# Editing an antibody against a Cas9 fragment

The surface covered by this antibody Fv was a patch of helices and loops, mixing nonpolar and charged side chains, on part of the CRISPR-associated endonuclease Cas9 from Mycoplasmatota. All structures and binding effects described here were computed, not measured.

Target: MEISKEFAIRFWEAIYGREELVFDCFGTQIYKEDYGNTTLKRQTAKGESSYYGWTIDHILPISKGGDNSLNNLKVMHWLNNKEKSDKTSFIIDDVEYEVYKCKMGIDGYRGYGIQEKNTKKRVDWKARLKKHF

Starting design: VH: EVQLQESGPSLVKPSQTLSLTCSVTGDSITSDAWSWIRKFPGNKLEYMGYISSSGSTYYHPSLKSRISITRDTSKNQYYLQLNSVTTEDTATYYCARDFFDYWGQGTSVTVSS VL: DIVLTQSPATLSVTPGDSVSLSCRASQSVFFMLHWYQQKSHESPRLLIKYIKYRESGIPSRFSGSGSGTDFTLSINSVETEDFGMYFCQQRFDKPDTFGGGTKLEIK

This is the structural model for those sequences.
């Protein structure tokens, strides 16, 4: 099952609520309207130009047995998602990350997460946002 | 732990303005969106609107001509104003954080002559 | 506005019974359907979000299911503390709307 734009926008709202400009799980800024857009640049707060496009990432890739359960999805800047691709180990900004199996805080429902490979520090840019999933 | 508490009058006369305050502790009101919800006699819940982390607002279309939601970030409070009230505005009013994981205790407001 | 119709309006049960509460939407709400409990003189309490995901601290006897327009809250073996009102809510389209509620009461 492919993820539609409508689904992706509703998933953004599930993670970020009413917010339109946020950080993805790696600390990269994303803008809600820019879903799937890899070409539009916008000015940052400091006046520099940047891309704010994002996509839905399967934490455990479909090719590796993942599915479209909400527990297996993350909102991710398109460049970070490109680096992760269909891998369970990948590098972003010179840090190595890996997919791990975890117990999500929702009703004991099992899921997957991303952590730094060496330190096992979990990828959680804003701790308060993770309580929504 | 996040806590919300509503305050304001319990009795308002028809045609007047209802003004309520939500005081928030344990979180900054600029870190999230904040909502007003009311429950009518008979247990009907109505979502009234929100103020976002940036200060942008959304109002229920049926209320938009007479509702205002504002905030004072230095006091960590946000406010409801409902103009030109009628007896149909009699309800328990709740403030809540976005995602509705934290609610205030509610404040009962009666609109009566 | 999306209308949520809850049925039945009242359920009278004995502790230990298992029950199901229905919520039907006037149009598809995708996964944006939530359940709340409200006991007398208390604020609403989030039970289940996004159809089936229990909020932290909610007992496992509560479960949610459904899709699209038809949703169910199930309580397996009702406890005495479960009596009160139950509301569904959609956040798919603005304005957010709530169902009319189901009152769960002791028989």

Numbering is sequential along each chain. H: and L: mark the binder's heavy and light chains, and target residues have no prefix. Each trial was built on and compared with the template, the best design so far.

## Around R18 and the nonpolar patch

Trial 1 made H:S31D + L:F31Y. H:S31 in CDR-H1 had no stable contact, while L:F31 in CDR-L1 lay against F7, R10, F11 and L70. The variant was predicted to bind worse and could not be placed reliably. A hydroxyl may be costly in that largely nonpolar site, but the aspartate could also have been responsible.

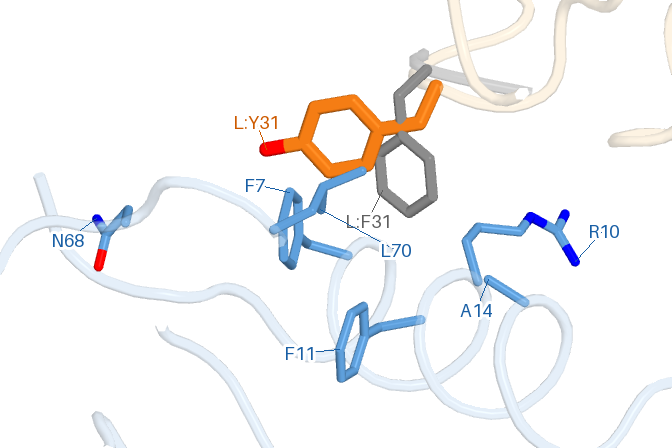
L:F31Y overlaid on the earlier pose near F7, R10, F11 and L70, with the old side chain gray, the new one orange and the target blue. Throughout, dashed lines are the polar contacts of just the one model drawn; the text follows the consensus of the predictions, so the two can differ.

Trial 2, H:Y50S, removed a CDR-H2 ring that rested on R18. This was computed to be unfavorable, and the binding geometry became uncertain. Aromatic rings pair well with arginine's flat, charged group, support that serine probably could not supply.

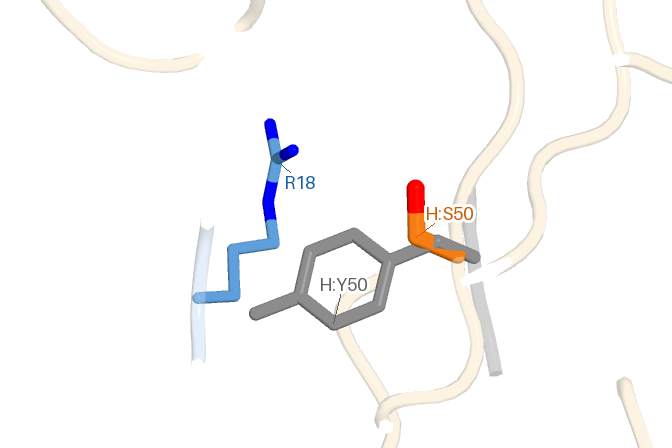
H:Y50S beside R18.

Trial 3 combined H:F99I + L:Y53R. H:F99 in CDR-H3 covered A14 through G17, and L:Y53 in CDR-L2 touched L70 and Y109. Binding was predicted to be worse, with no dependable model of the complex. Losing either ring could have loosened the fit.

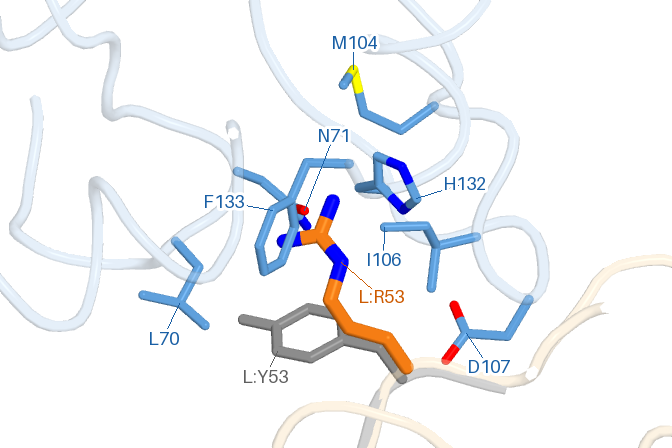
L:Y53R overlaid on the earlier pose near L70, N71 and D107.

In trial 4, H:A33S + L:F30Y changed a CDR-H1 alanine touching R18 and a CDR-L1 ring touching E6 and F7. The pair was computed to be favorable and entered the template. H:S33 stayed against R18, L:Y30 kept only E6, and H:D98 lost its packing on R18. These contacts did not explain the gain.

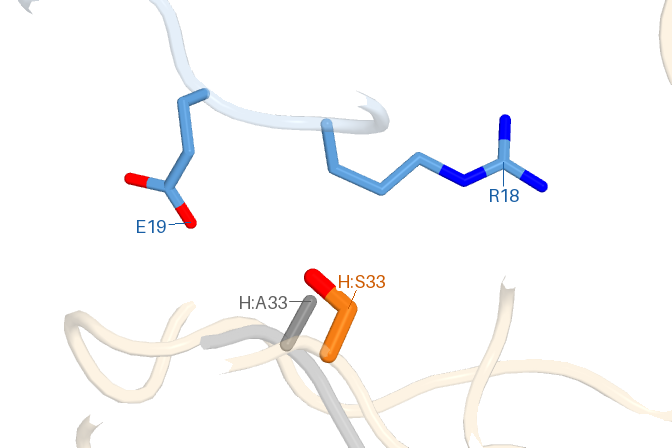
H:A33S beside R18 and E19.

Trial 5 made L:M32F in CDR-L1, where methionine touched R10. This design was predicted to bind better and became the template. The ring reached F7 and F11 as well as R10, probably filling the aromatic patch more completely. L:Y30 regained F7, L:F31 traded R10 for L73, and L:Y53 hydrogen-bonded to N71. Hydrogen bonds from H:Y47 to R18 and from L:Y50 to the A14 backbone were lost.

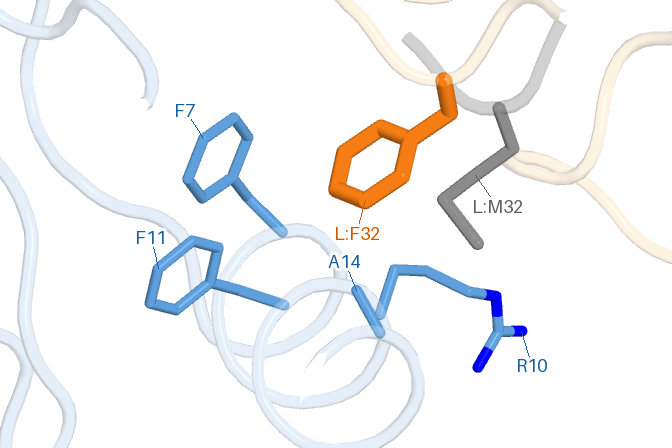
L:M32F among F7, R10, F11 and A14.

## CDR-L2 and CDR-H3

Trial 6, L:K52N, replaced a CDR-L2 lysine that only grazed D107 and Y109. Predicted binding was essentially unchanged, so the template stood. Asparagine leaned on I106, apparently exchanging one marginal contact for another.

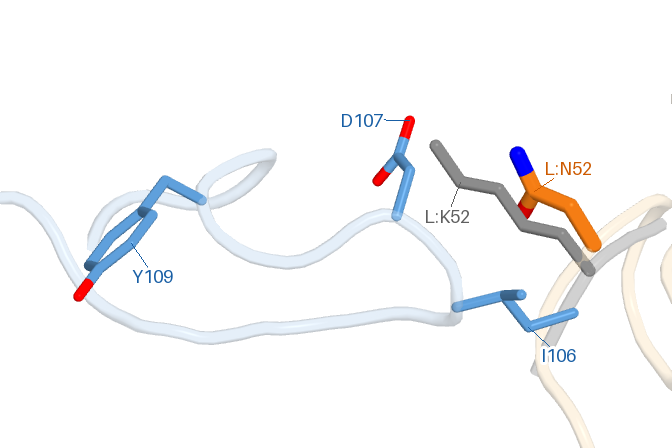
L:K52N near I106, D107 and Y109.

Trial 7 paired H:F99Y + L:R54L. The phenylalanine now rested on G17, and the CDR-L2 arginine brushed I106 and D107. The pair was computed to be neutral and was not kept. H:Y99 added a hydrogen bond to the G17 backbone and touched H132, while L:L54 made no lasting contact. A new hydrogen bond may bring little when it replaces one to water.

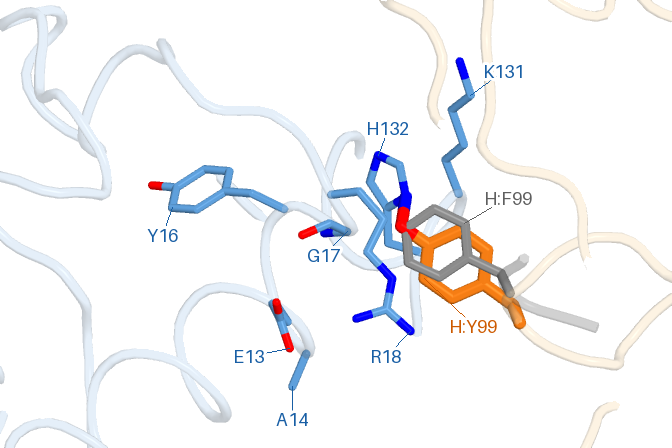
H:F99Y near G17 and H132.

## Charges around E6, R10 and R18

Trial 8 introduced H:Y50D + L:D93E, changing the ring on R18 and a CDR-L3 aspartate near the similarly charged E6. The result was predicted to bind worse. H:D50 formed a salt bridge with R18, but H:D98 lost its own, and L:E93 still faced E6. Together with trial 2, this suggested that R18 preferred the ring, although L:D93E may have contributed.

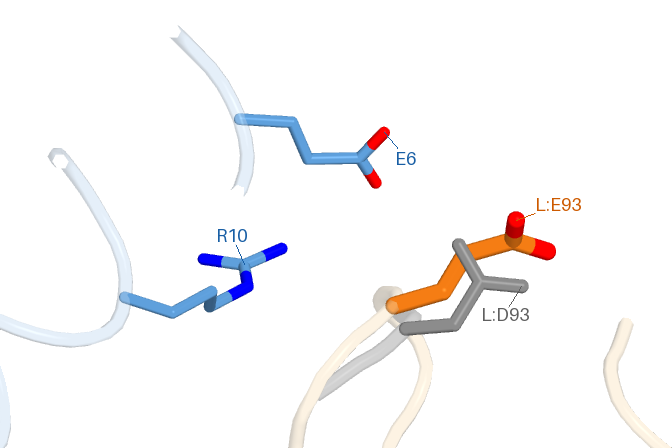
L:D93E near E6 and R10.

Trial 9 made L:Y50H + L:K94E. The CDR-L2 tyrosine touched A14 and L70, while the CDR-L3 lysine lay against R10, close to its positive charge and that of R18. Computed to be favorable, both edits joined the template. L:H50 kept only L70, L:E94 formed a salt bridge with R10, and H:Y47 recovered its hydrogen bond to R18. Turning repulsion into attraction was a plausible reason, though neither edit was tried alone.

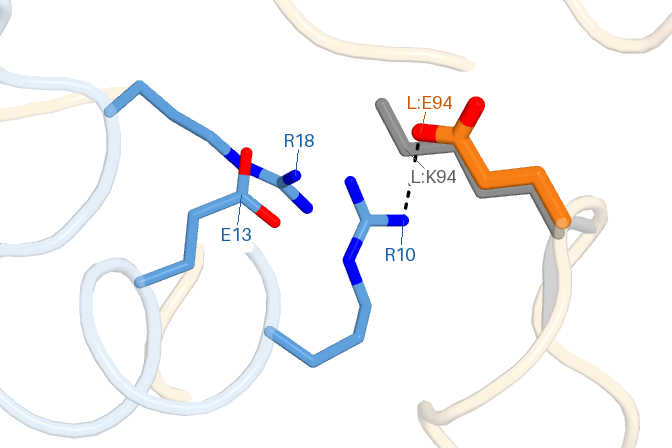
L:K94E near R10, E13 and R18.

Trial 10, L:H50Y + L:D93S, replaced the histidine on L70 and the acid near E6. The variant was predicted to bind about as well, leaving the template in place. The restored tyrosine touched A14, L70 and F133, and serine scarcely reached E6. Either ring seemed acceptable, which pointed indirectly to L:K94E as the source of the preceding gain.

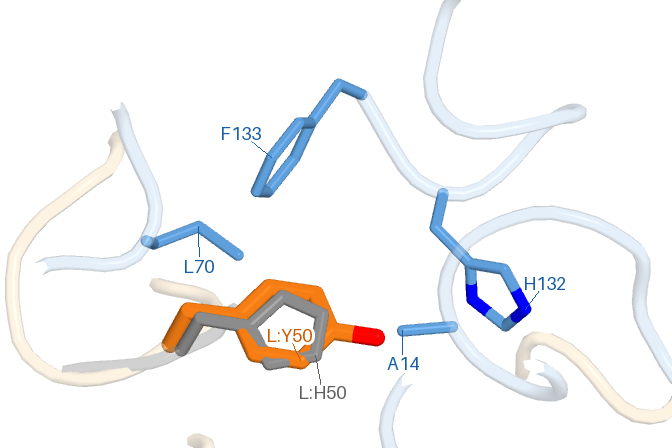
L:H50Y near A14, L70 and F133.

## The R18 loop and the light-chain rim

Trial 11 made H:S56R at a CDR-H2 serine with no persistent contact. Its computed effect was negligible, and it was set aside. Arginine formed a salt bridge with E20, while L:Y53 lost its packing on N71. Water probably screened this peripheral charge pair.

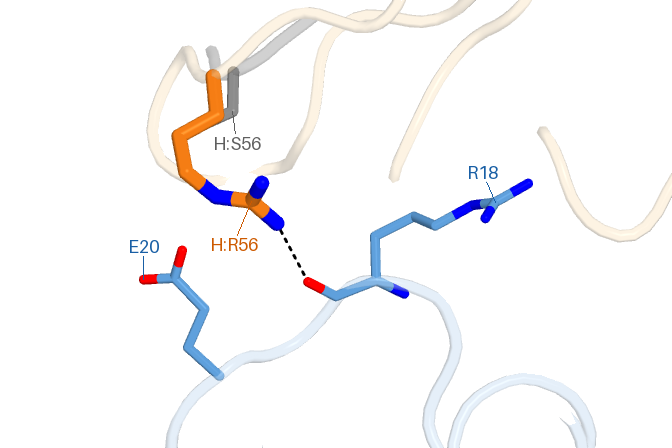
H:S56R near R18 and E20.

In trial 12, H:S33A reverted the serine against R18. Predicted binding hardly moved, and the template kept serine. Alanine touched R18 too, so the hydroxyl seemed dispensable. That implicated L:F30Y in the gain of trial 4, although the background had since changed.

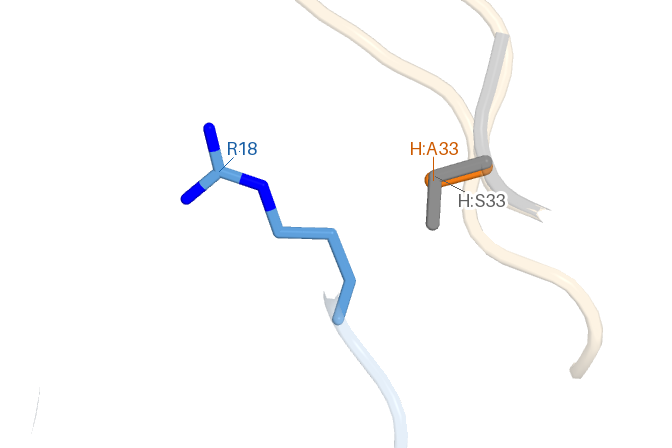
H:S33A beside R18.

Trial 13 combined L:K52N + L:D93S. The lysine now shared a backbone hydrogen bond with Y109, and the aspartate remained near E6. The pair was computed to make little difference and was dropped. L:N52 rested on Y109 and L:S93 skimmed E6, suggesting that neither original side chain mattered much.

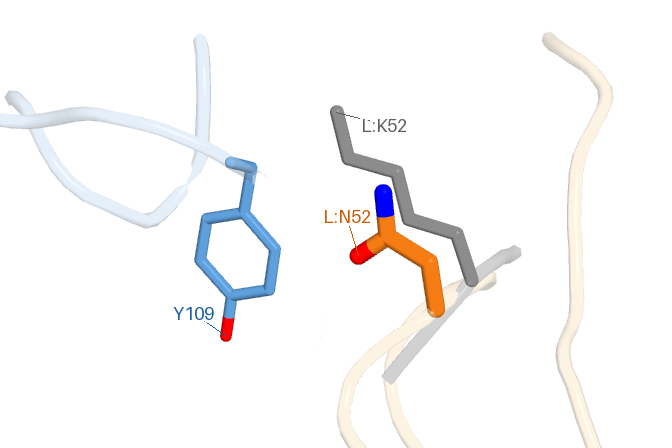
L:K52N beside Y109.

Trial 14 made H:S53T + L:H50R, changing a CDR-H2 serine hydrogen-bonded to E19 and the histidine on L70. This design was predicted to bind far worse. Threonine kept the hydrogen bond and packed against E19, while arginine touched L70 and F133. L:F31 lost L73, and L:Y53 lost its packing on N71. A charge among nonpolar residues was the likelier cause, but threonine's extra bulk could not be excluded.

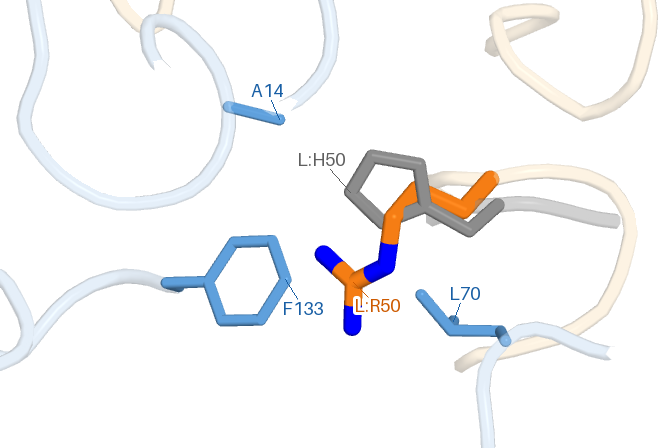
L:H50R near A14, L70 and F133.

Trial 15, L:D93R, reversed the charge facing E6. Binding was predicted to stay about level, so the edit was not adopted. Arginine formed a salt bridge with E6, but acidic, neutral and basic residues had all fared similarly here, suggesting a solvent-exposed site.

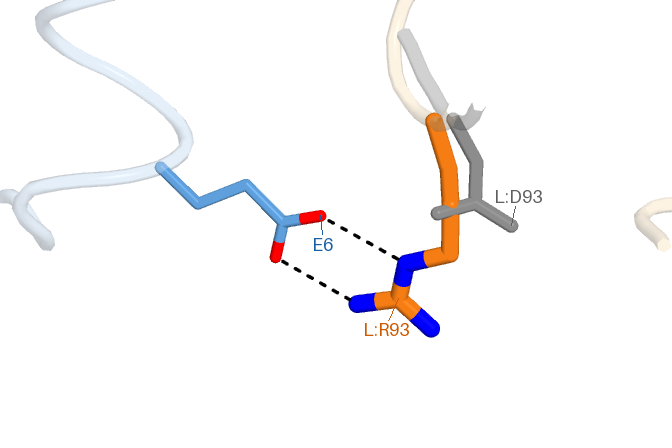
L:D93R beside E6.

## What the target favored

The best design came from trial 9 and carried H:A33S + L:F30Y + L:M32F + L:Y50H + L:K94E. It was predicted to bind far better than the starting design, with a confidently modelled interface.

Final design: VH: EVQLQESGPSLVKPSQTLSLTCSVTGDSITSDSWSWIRKFPGNKLEYMGYISSSGSTYYHPSLKSRISITRDTSKNQYYLQLNSVTTEDTATYYCARDFFDYWGQGTSVTVSS VL: DIVLTQSPATLSVTPGDSVSLSCRASQSVYFFLHWYQQKSHESPRLLIKHIKYRESGIPSRFSGSGSGTDFTLSINSVETEDFGMYFCQQRFDEPDTFGGGTKLEIK

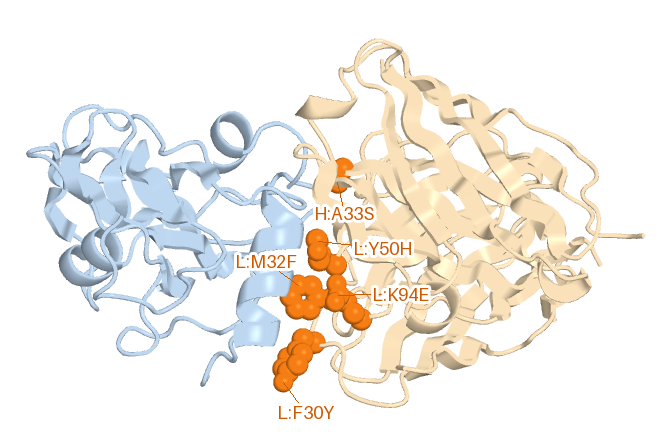
The final complex, with the target pale blue, the binder pale orange and side chains differing from the start as orange spheres.

The predictions favored aromatic side chains over F7, F11 and L70. Phenylalanine at L:32 had the clearest support, in a cluster with L:Y30, L:F31 and L:F92. Beside L70, L:Y53 remained in place, and L:50 accepted histidine or tyrosine. R10 appeared to favor an acid at L:94. R18 was held by the ring of H:Y50, the charge of H:D98 and a hydrogen bond from H:Y47, with H:S53 bonding to E19 and H:F99 covering G17.

The predictions argued against removing the H:Y50 ring and, less certainly because the edits were paired, against arginine at L:50 or L:53, tyrosine at L:31 and isoleucine at H:99. New peripheral salt bridges to E6 or E20 brought no computed benefit.